Biochemist: What surface does this nanobody cover on its target, a cyanobacterial accessory factor of the UbiK family?

Target: MTSPTDTATPQVSIEEITELITEFEKYRERLMRETLDAAKKAKMSKKETMARLEPELAQIEAALTQLRAQLATLVPETAADAS

Starting nanobody: QVQLVESGGGLVQPGGSLRLSCAASGFSSEILERLSMGWFRQAPGQGLEAVAAISGRGRRTYYADSVKGRFTISRDNSKNTLYLQMNSLRAEDTAVYYCAAGLGVFIDSPQYYAYWGQGTLVTVSS

Co-folded model of the target and the binder:
């Protein structure tokens, strides 16, 4: 085990948010692929399958929106308003 | 539909203890395990103050300097519940306490919390 180098830099927050965004993007992709795969084997319609997925996809999209907004505050200069 | 519900507030004397609870519902399990959760408070005529927070993975915690050593935040994954154990209470701890949940890394900043409870009043008075 190597000795850790603990640096508390502003870039650590950017790396953490980017990691979370990547995790949710990969989860969204996996969720869609696996659900559509299972539905094809069960011979369910694509329309019915997407309707069942919609609530969880909506939560993932809301999560990504929140995380991307936070990332944006770390890169650009001060924003006057958020809306 | 997402909901956060606080309980456990009330009247207590200085030096006493209270335990606040916050029940979370309506989140998918993948979102819930990554949610940061925290306690915020607002005293009369004051702005919102971060009291304590815990990251979604439970590896990071935040405590305001004014509560360190007296308050303990925890969460119970099996019950989707956030707790605040408040010991050695002082008059200046009197406030409405809010449970909040959000995603991100700024666990001590109320603007990054998207979901809020209605608040529970804590009064510390002799």
């Amino acid at each position: 085990m190597t000795s850790p180098t603990d640096t508390a830099t502003p870039q650590v927050s950017i790396e953490e948010i980017t990691e979370l965004i990547t995790e949710f993007e990969k989860y969204r992709e996996r969720l869609m692929r696996e659900t559509l795969d299972a539905a094809k084997k069960a011979k369910m319609s694509k329309k019915e399958t997407m309707a069942r997925l919609e609530p969880e996809l909506a939560q993932i999209e809301a999560a990504l929106t929140q995380l991307r907004a936070q990332l944006a505050t770390l890169v650009p200069e001060t924003a006057a308003d958020a809306s | 539909q997402v909901q956060l519900v606080e309980s456990g507030g009330g009247l207590v004397q200085p030096g006493g203890s209270l335990r606040l609870s916050c029940a979370a519902s309506g989140f998918s399990s993948e979102i819930l395990e990554r949610l940061s959760m925290g306690w915020f408070r607002q005293a009369p005529g004051q702005g919102l103050e971060a009291v304590a927070a815990i990251s979604g993975r439970g590896r990071r915690t935040y405590y305001a300097d004014s509560v360190k050593g007296r308050f303990t935040i925890s969460r119970d994954n099996s019950k989707n519940t956030l707790y605040l154990q408040m010991n050695s209470l002082r008059a200046e701890d009197t406030a409405v306490y809010y449970c909040a949940a959000g995603l991100g890394v700024f666990i001590d900043s109320p603007q990054y919390y998207a979901y809020w409870g209605q608040g529970t009043l804590v009064t510390v008075s002799s």

Structural biologist: A mostly helical face, where hydrophobic side chains lie among glutamates and glutamines. The structures and binding effects here are all computed rather than measured. Numbering runs sequentially along each chain, without an antibody scheme.

Biochemist: Can I order the nanobody with arginine 57 to isoleucine without worrying about losing binding?

Structural biologist: Arg57, in CDR2, forms a salt bridge with target Glu23. No, binding is predicted to drop. No reliable pose emerges, so the cause could be the lost charge or isoleucine's shape.

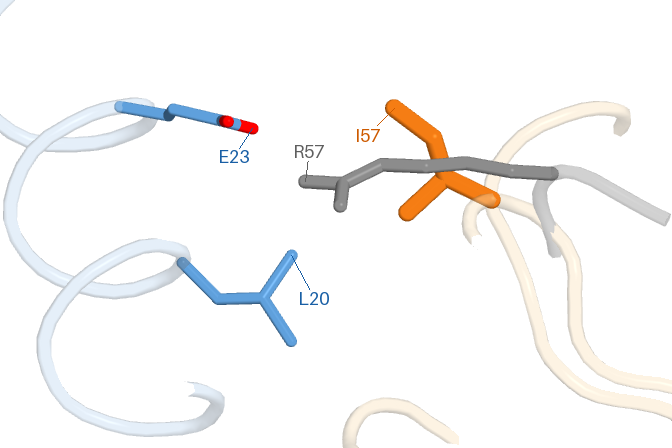
Arginine 57 to isoleucine, overlaid on the parent's pose, with the old side chain gray, the new orange, and target Leu20 and Glu23 blue. In every panel, a dashed line is a polar contact in that particular model; the text counts only contacts that most of the models share.

Biochemist: Suppose someone changes glycine 26 and arginine 34 to threonine. Is that an upgrade?

Structural biologist: In CDR1, the Gly26 backbone hydrogen-bonds to target Gln59, while Arg34 pairs with target Glu23 and rests against Phe24. No, a predicted downgrade. The docking is uncertain, and neither mutation can be blamed alone.

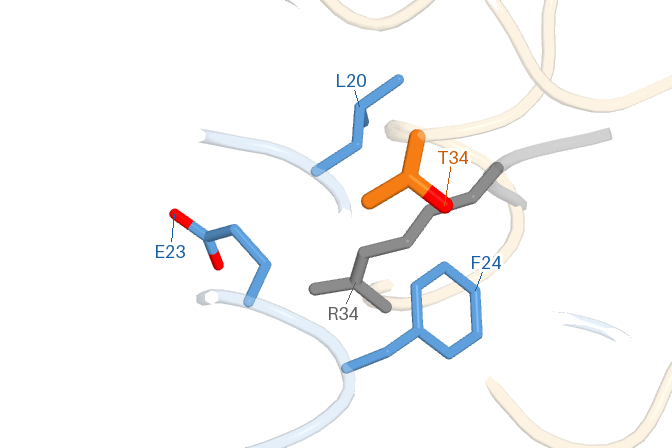
Arginine 34 to threonine, beside target Leu20, Glu23 and Phe24.

Biochemist: Would tyrosine 112 to leucine disrupt binding?

Structural biologist: Tyr112, in CDR3, lies against target Gln70. Yes, modelled binding suffers. The pose is unresolved, but a flat ring may cover that glutamine better than leucine can.

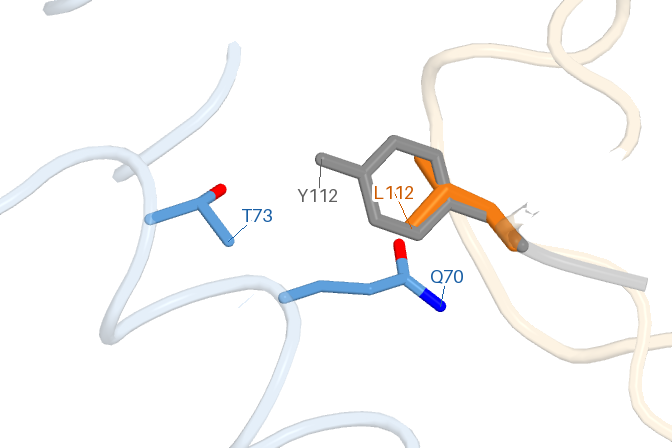
Tyrosine 112 to leucine, near target Gln70 and Thr73.

Biochemist: Serine 28 to arginine with glutamate 30 to arginine: better, worse or a tie?

Structural biologist: In CDR1, Ser28 touches target Glu56 and makes a backbone hydrogen bond to Gln59, while Glu30 meets target Tyr27. Worse, by prediction, with no dependable placement. Two long cations near target Arg30 might be unwelcome.

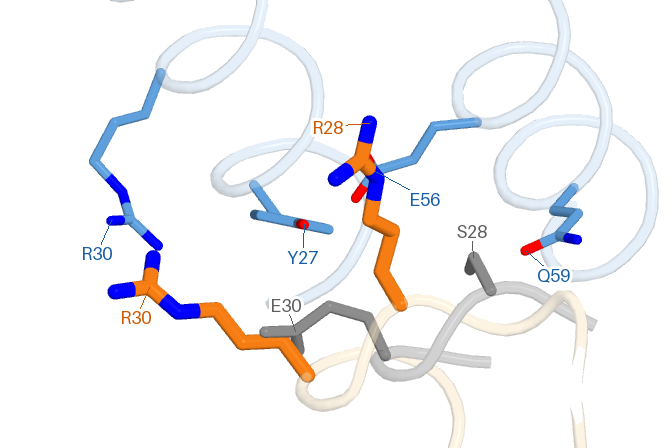
Serine 28 and glutamate 30 to arginine, with target Tyr27, Arg30, Glu56 and Gln59.

Biochemist: Is phenylalanine 27 to asparagine a gain, a loss or neutral?

Structural biologist: Phe27, in CDR1, only grazes target Gln59. A computed loss, with the pose in doubt. So slight a contact hardly explains it; perhaps the ring supports the loop.

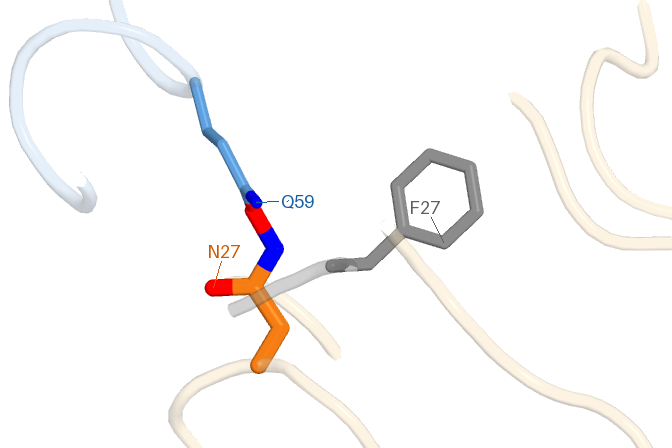
Phenylalanine 27 to asparagine, near target Gln59.

Biochemist: Is glycine 104 to arginine harmful or helpful?

Structural biologist: Gly104, in CDR3, brushes target Leu67 and Gln70. Harmful, the prediction says. No convincing complex forms, possibly because arginine lacks room there.

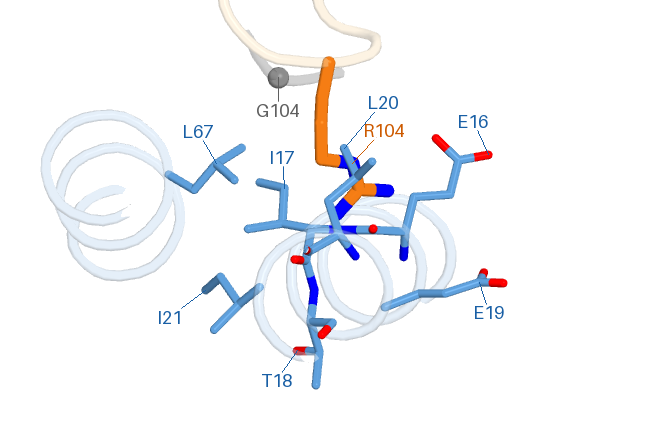
Glycine 104 to arginine, overlaid on the parent's pose, near target Ile17, Leu20, Ile21 and Leu67.

Biochemist: Can I safely order arginine 34 to glutamate?

Structural biologist: That replaces the partner of target Glu23 and Phe24. No, expect binding to drop. The geometry is uncertain, but the new carboxylate would plausibly repel Glu23.

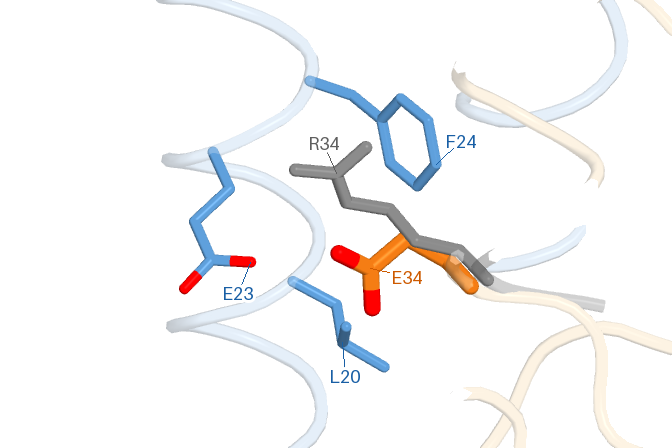
Arginine 34 to glutamate, beside target Leu20, Glu23 and Phe24.

Biochemist: Suppose valine 105 to tyrosine comes with alanine 114 to leucine. An upgrade?

Structural biologist: In CDR3, Val105 nestles against target Glu16 and Ile17, its backbone bonding to Gln70; Ala114 scarcely reaches target Gln66. No, a computed downgrade, without a trustworthy pose. Added bulk at either site could be responsible. The starting design remains the parent.

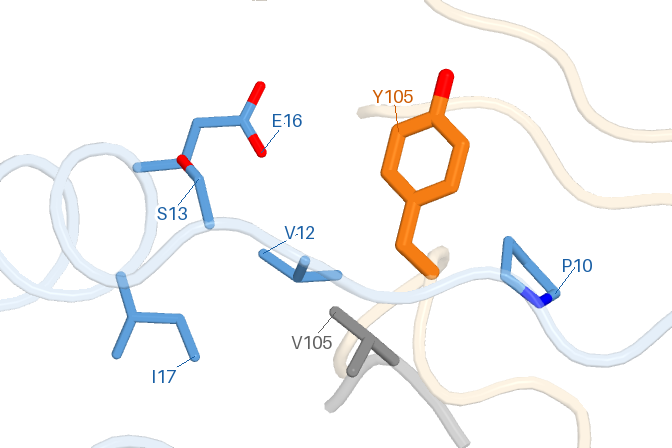
Valine 105 to tyrosine, near target Ser13, Glu16 and Ile17.

Biochemist: Would arginine 57 to leucine disrupt binding?

Structural biologist: Again the salt bridge to target Glu23 goes. No, it enhances predicted binding, and this variant becomes the parent. Leu57 lies across target Glu19, Leu20 and Glu23, while binder Ile31 gains target Tyr27 and binder Arg34 engages Glu23 more fully. Since isoleucine fares differently, shape probably matters: leucine branches farther from the backbone.

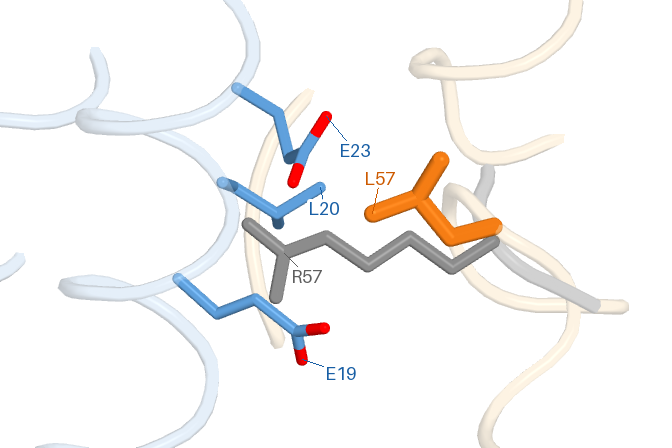
Arginine 57 to leucine, with the earlier binder overlaid on the new pose, beside target Glu19, Leu20 and Glu23.

Biochemist: How would you tag arginine 34 to leucine: better, worse or a tie?

Structural biologist: Arg34 now bonds to target Glu23 and touches Phe24, but sits near the target's positive Arg30. Far better in the prediction, making this the new parent. Leu34 still contacts Glu23 and Phe24, though binder Leu57 lets go of Glu23. Keeping the packing while removing repulsion probably outweighs the salt bridge.

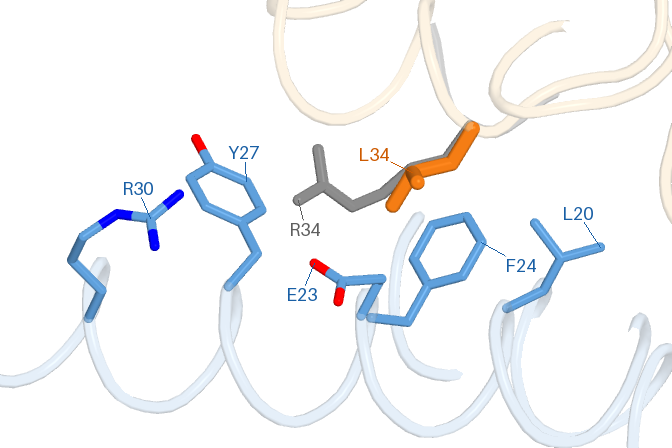
Arginine 34 to leucine, among target Glu23, Phe24, Tyr27 and Arg30.

Biochemist: And glycine 26 to alanine: gain, loss or neutral?

Structural biologist: Gly26 offers its backbone to target Gln59. A predicted loss. Ala26 holds no stable contact, and despite new packing elsewhere, binder Ser28 and Ile31 both lose target Glu56. The loop may need glycine's backbone freedom.

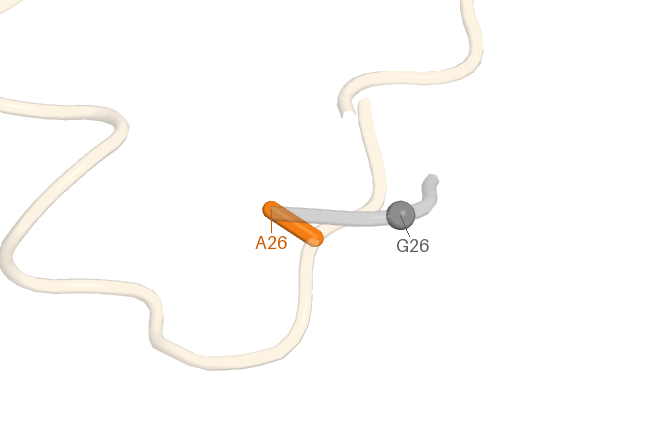
Glycine 26 to alanine, with no target residue close enough to draw.

Biochemist: Does leucine 34 to phenylalanine harm or help the complex?

Structural biologist: Leu34 rests on target Glu23 and Phe24. It is predicted to do great harm. The ring keeps both and adds target Tyr27, but binder Phe27 loses target Gln59, and binder Ser55 its hydrogen bond to target Glu16. The extra bulk may shift the whole nanobody.

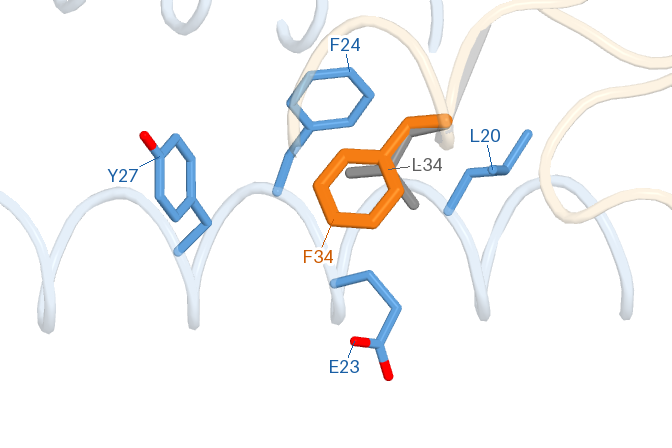
Leucine 34 to phenylalanine, among target Leu20, Glu23, Phe24 and Tyr27.

Biochemist: Can I order isoleucine 31 to valine plus leucine 103 to threonine without losing binding?

Structural biologist: Ile31, in CDR1, touches target Phe24, Tyr27, Glu56, Gln59 and Ile60. Leu103, in CDR3, touches target Phe24, Ala63, Gln66 and Leu67, its backbone bonding to Gln70. Yes, binding is expected to improve, and both mutations carry forward. Val31 keeps Tyr27, Glu56 and Ile60; Thr103 keeps Ala63, Gln66 and the backbone bond; binder Tyr112 gains Gln66. The contacts don't readily explain the improvement, though smaller side chains may seat the loops more comfortably. Neither mutation earns separate credit.

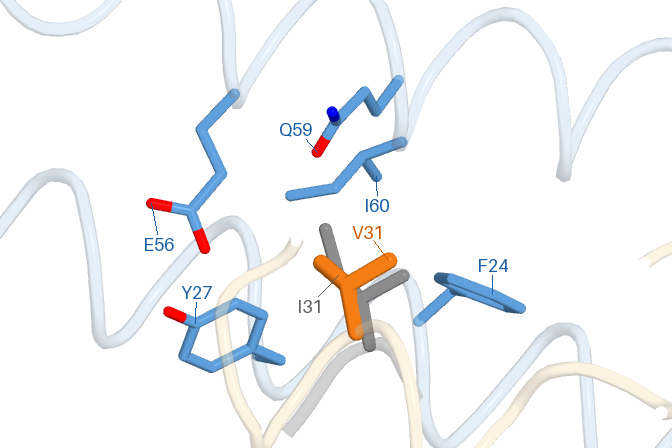
Isoleucine 31 to valine, among target Phe24, Tyr27, Glu56, Gln59 and Ile60.

Biochemist: Would valine 31 to asparagine with isoleucine 107 to lysine be an upgrade?

Structural biologist: Val31 sits against target Tyr27, Glu56 and Ile60, while Ile107, in CDR3, skims target Asp6. No, a large predicted downgrade. Asn31 hydrogen-bonds to target Gln59, and salt bridges join Lys107 to target Glu16 and binder Glu30 to target Arg30. These may not repay the lost hydrophobic packing, although either mutation could be responsible.

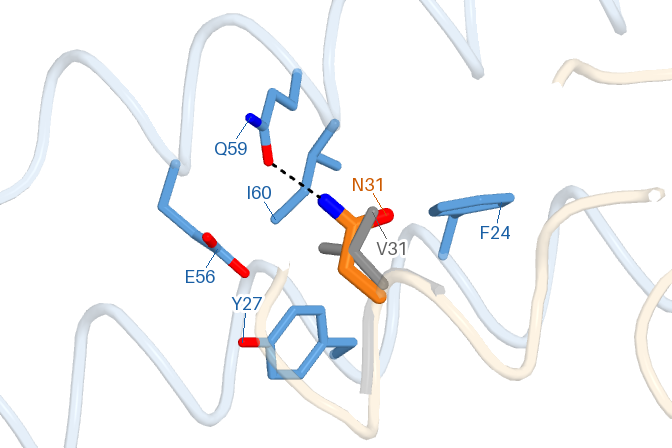
Valine 31 to asparagine, near target Tyr27, Glu56, Gln59 and Ile60.

Biochemist: Would glutamate 30 to tyrosine disrupt binding?

Structural biologist: Glu30 leans on target Tyr27. Yes, computed binding weakens. Tyr30 meets the same ring, but binder Val31 loses target Ile60, suggesting that the larger residue displaces its neighbour.

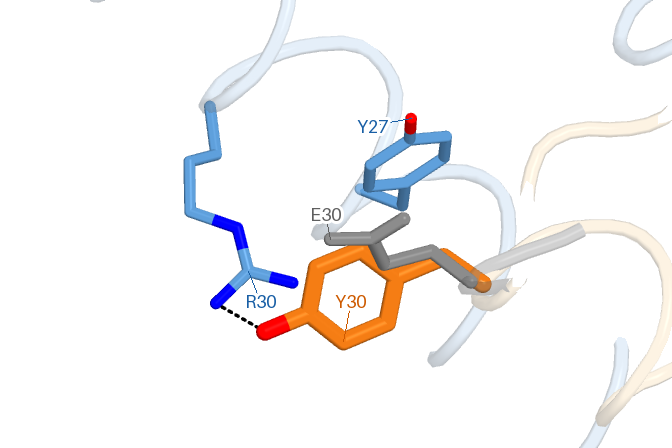
Glutamate 30 to tyrosine, beside target Tyr27 and Arg30.

Biochemist: Leucine 57 to lysine with tyrosine 112 to asparagine: better, worse or a tie?

Structural biologist: Leu57 covers target Glu19 and Leu20, and Tyr112 covers target Gln66 and Gln70. Far worse, as modelled. Lys57 pairs with target Glu23, while Asn112 hardly reaches the glutamines. CDR3 gains hydrogen bonds to Gln66, but its Thr103 loses Gln70 and its Phe106 loses target Leu74. Trading packing for polar contacts seems costly, though the two mutations' effects cannot be separated.

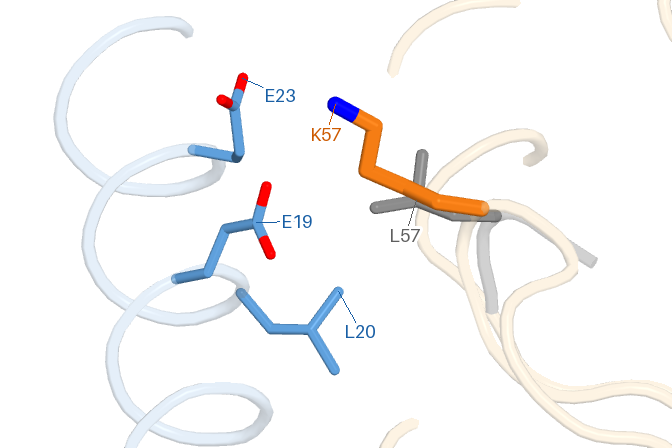
Leucine 57 to lysine, beside target Glu19, Leu20 and Glu23.

Biochemist: Which design comes out best overall?

Structural biologist: The one combining isoleucine 31 to valine, arginines 34 and 57 to leucine, and leucine 103 to threonine. Its predicted binding is far better than the starting design's, and its interface is confidently modelled.

Its sequence: QVQLVESGGGLVQPGGSLRLSCAASGFSSEVLELLSMGWFRQAPGQGLEAVAAISGLGRRTYYADSVKGRFTISRDNSKNTLYLQMNSLRAEDTAVYYCAAGTGVFIDSPQYYAYWGQGTLVTVSS

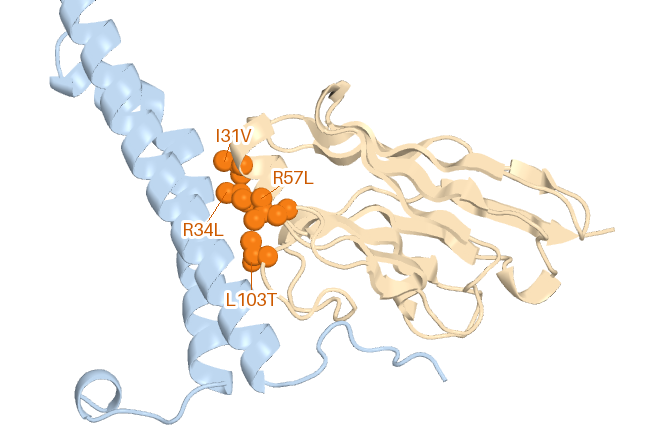
The final complex, with the target pale blue, the binder pale orange and the mutated side chains as orange spheres.

Biochemist: So what does this target want from a binder?

Structural biologist: The predictions favor moderately sized aliphatic side chains: Leu34 against target Glu23 and Phe24, Leu57 against target Glu19 and Leu20, and Val31 against target Tyr27 and Ile60. In CDR3, the favored design has Thr103 and Val105 bonding through their backbones to target Gln70, with aromatic Phe106 and Tyr112 packed around it. It also keeps binder Gly26, Phe27 and Gly104, plus salt bridges from binder Arg59 and Arg60 to target Glu19 and Glu16, although no variant probes those two arginines.

The predictions disfavor charge or an aromatic ring at binder position 34, isoleucine at 57, tyrosine at 30, and giving up snug packing merely to add a salt bridge or hydrogen bond.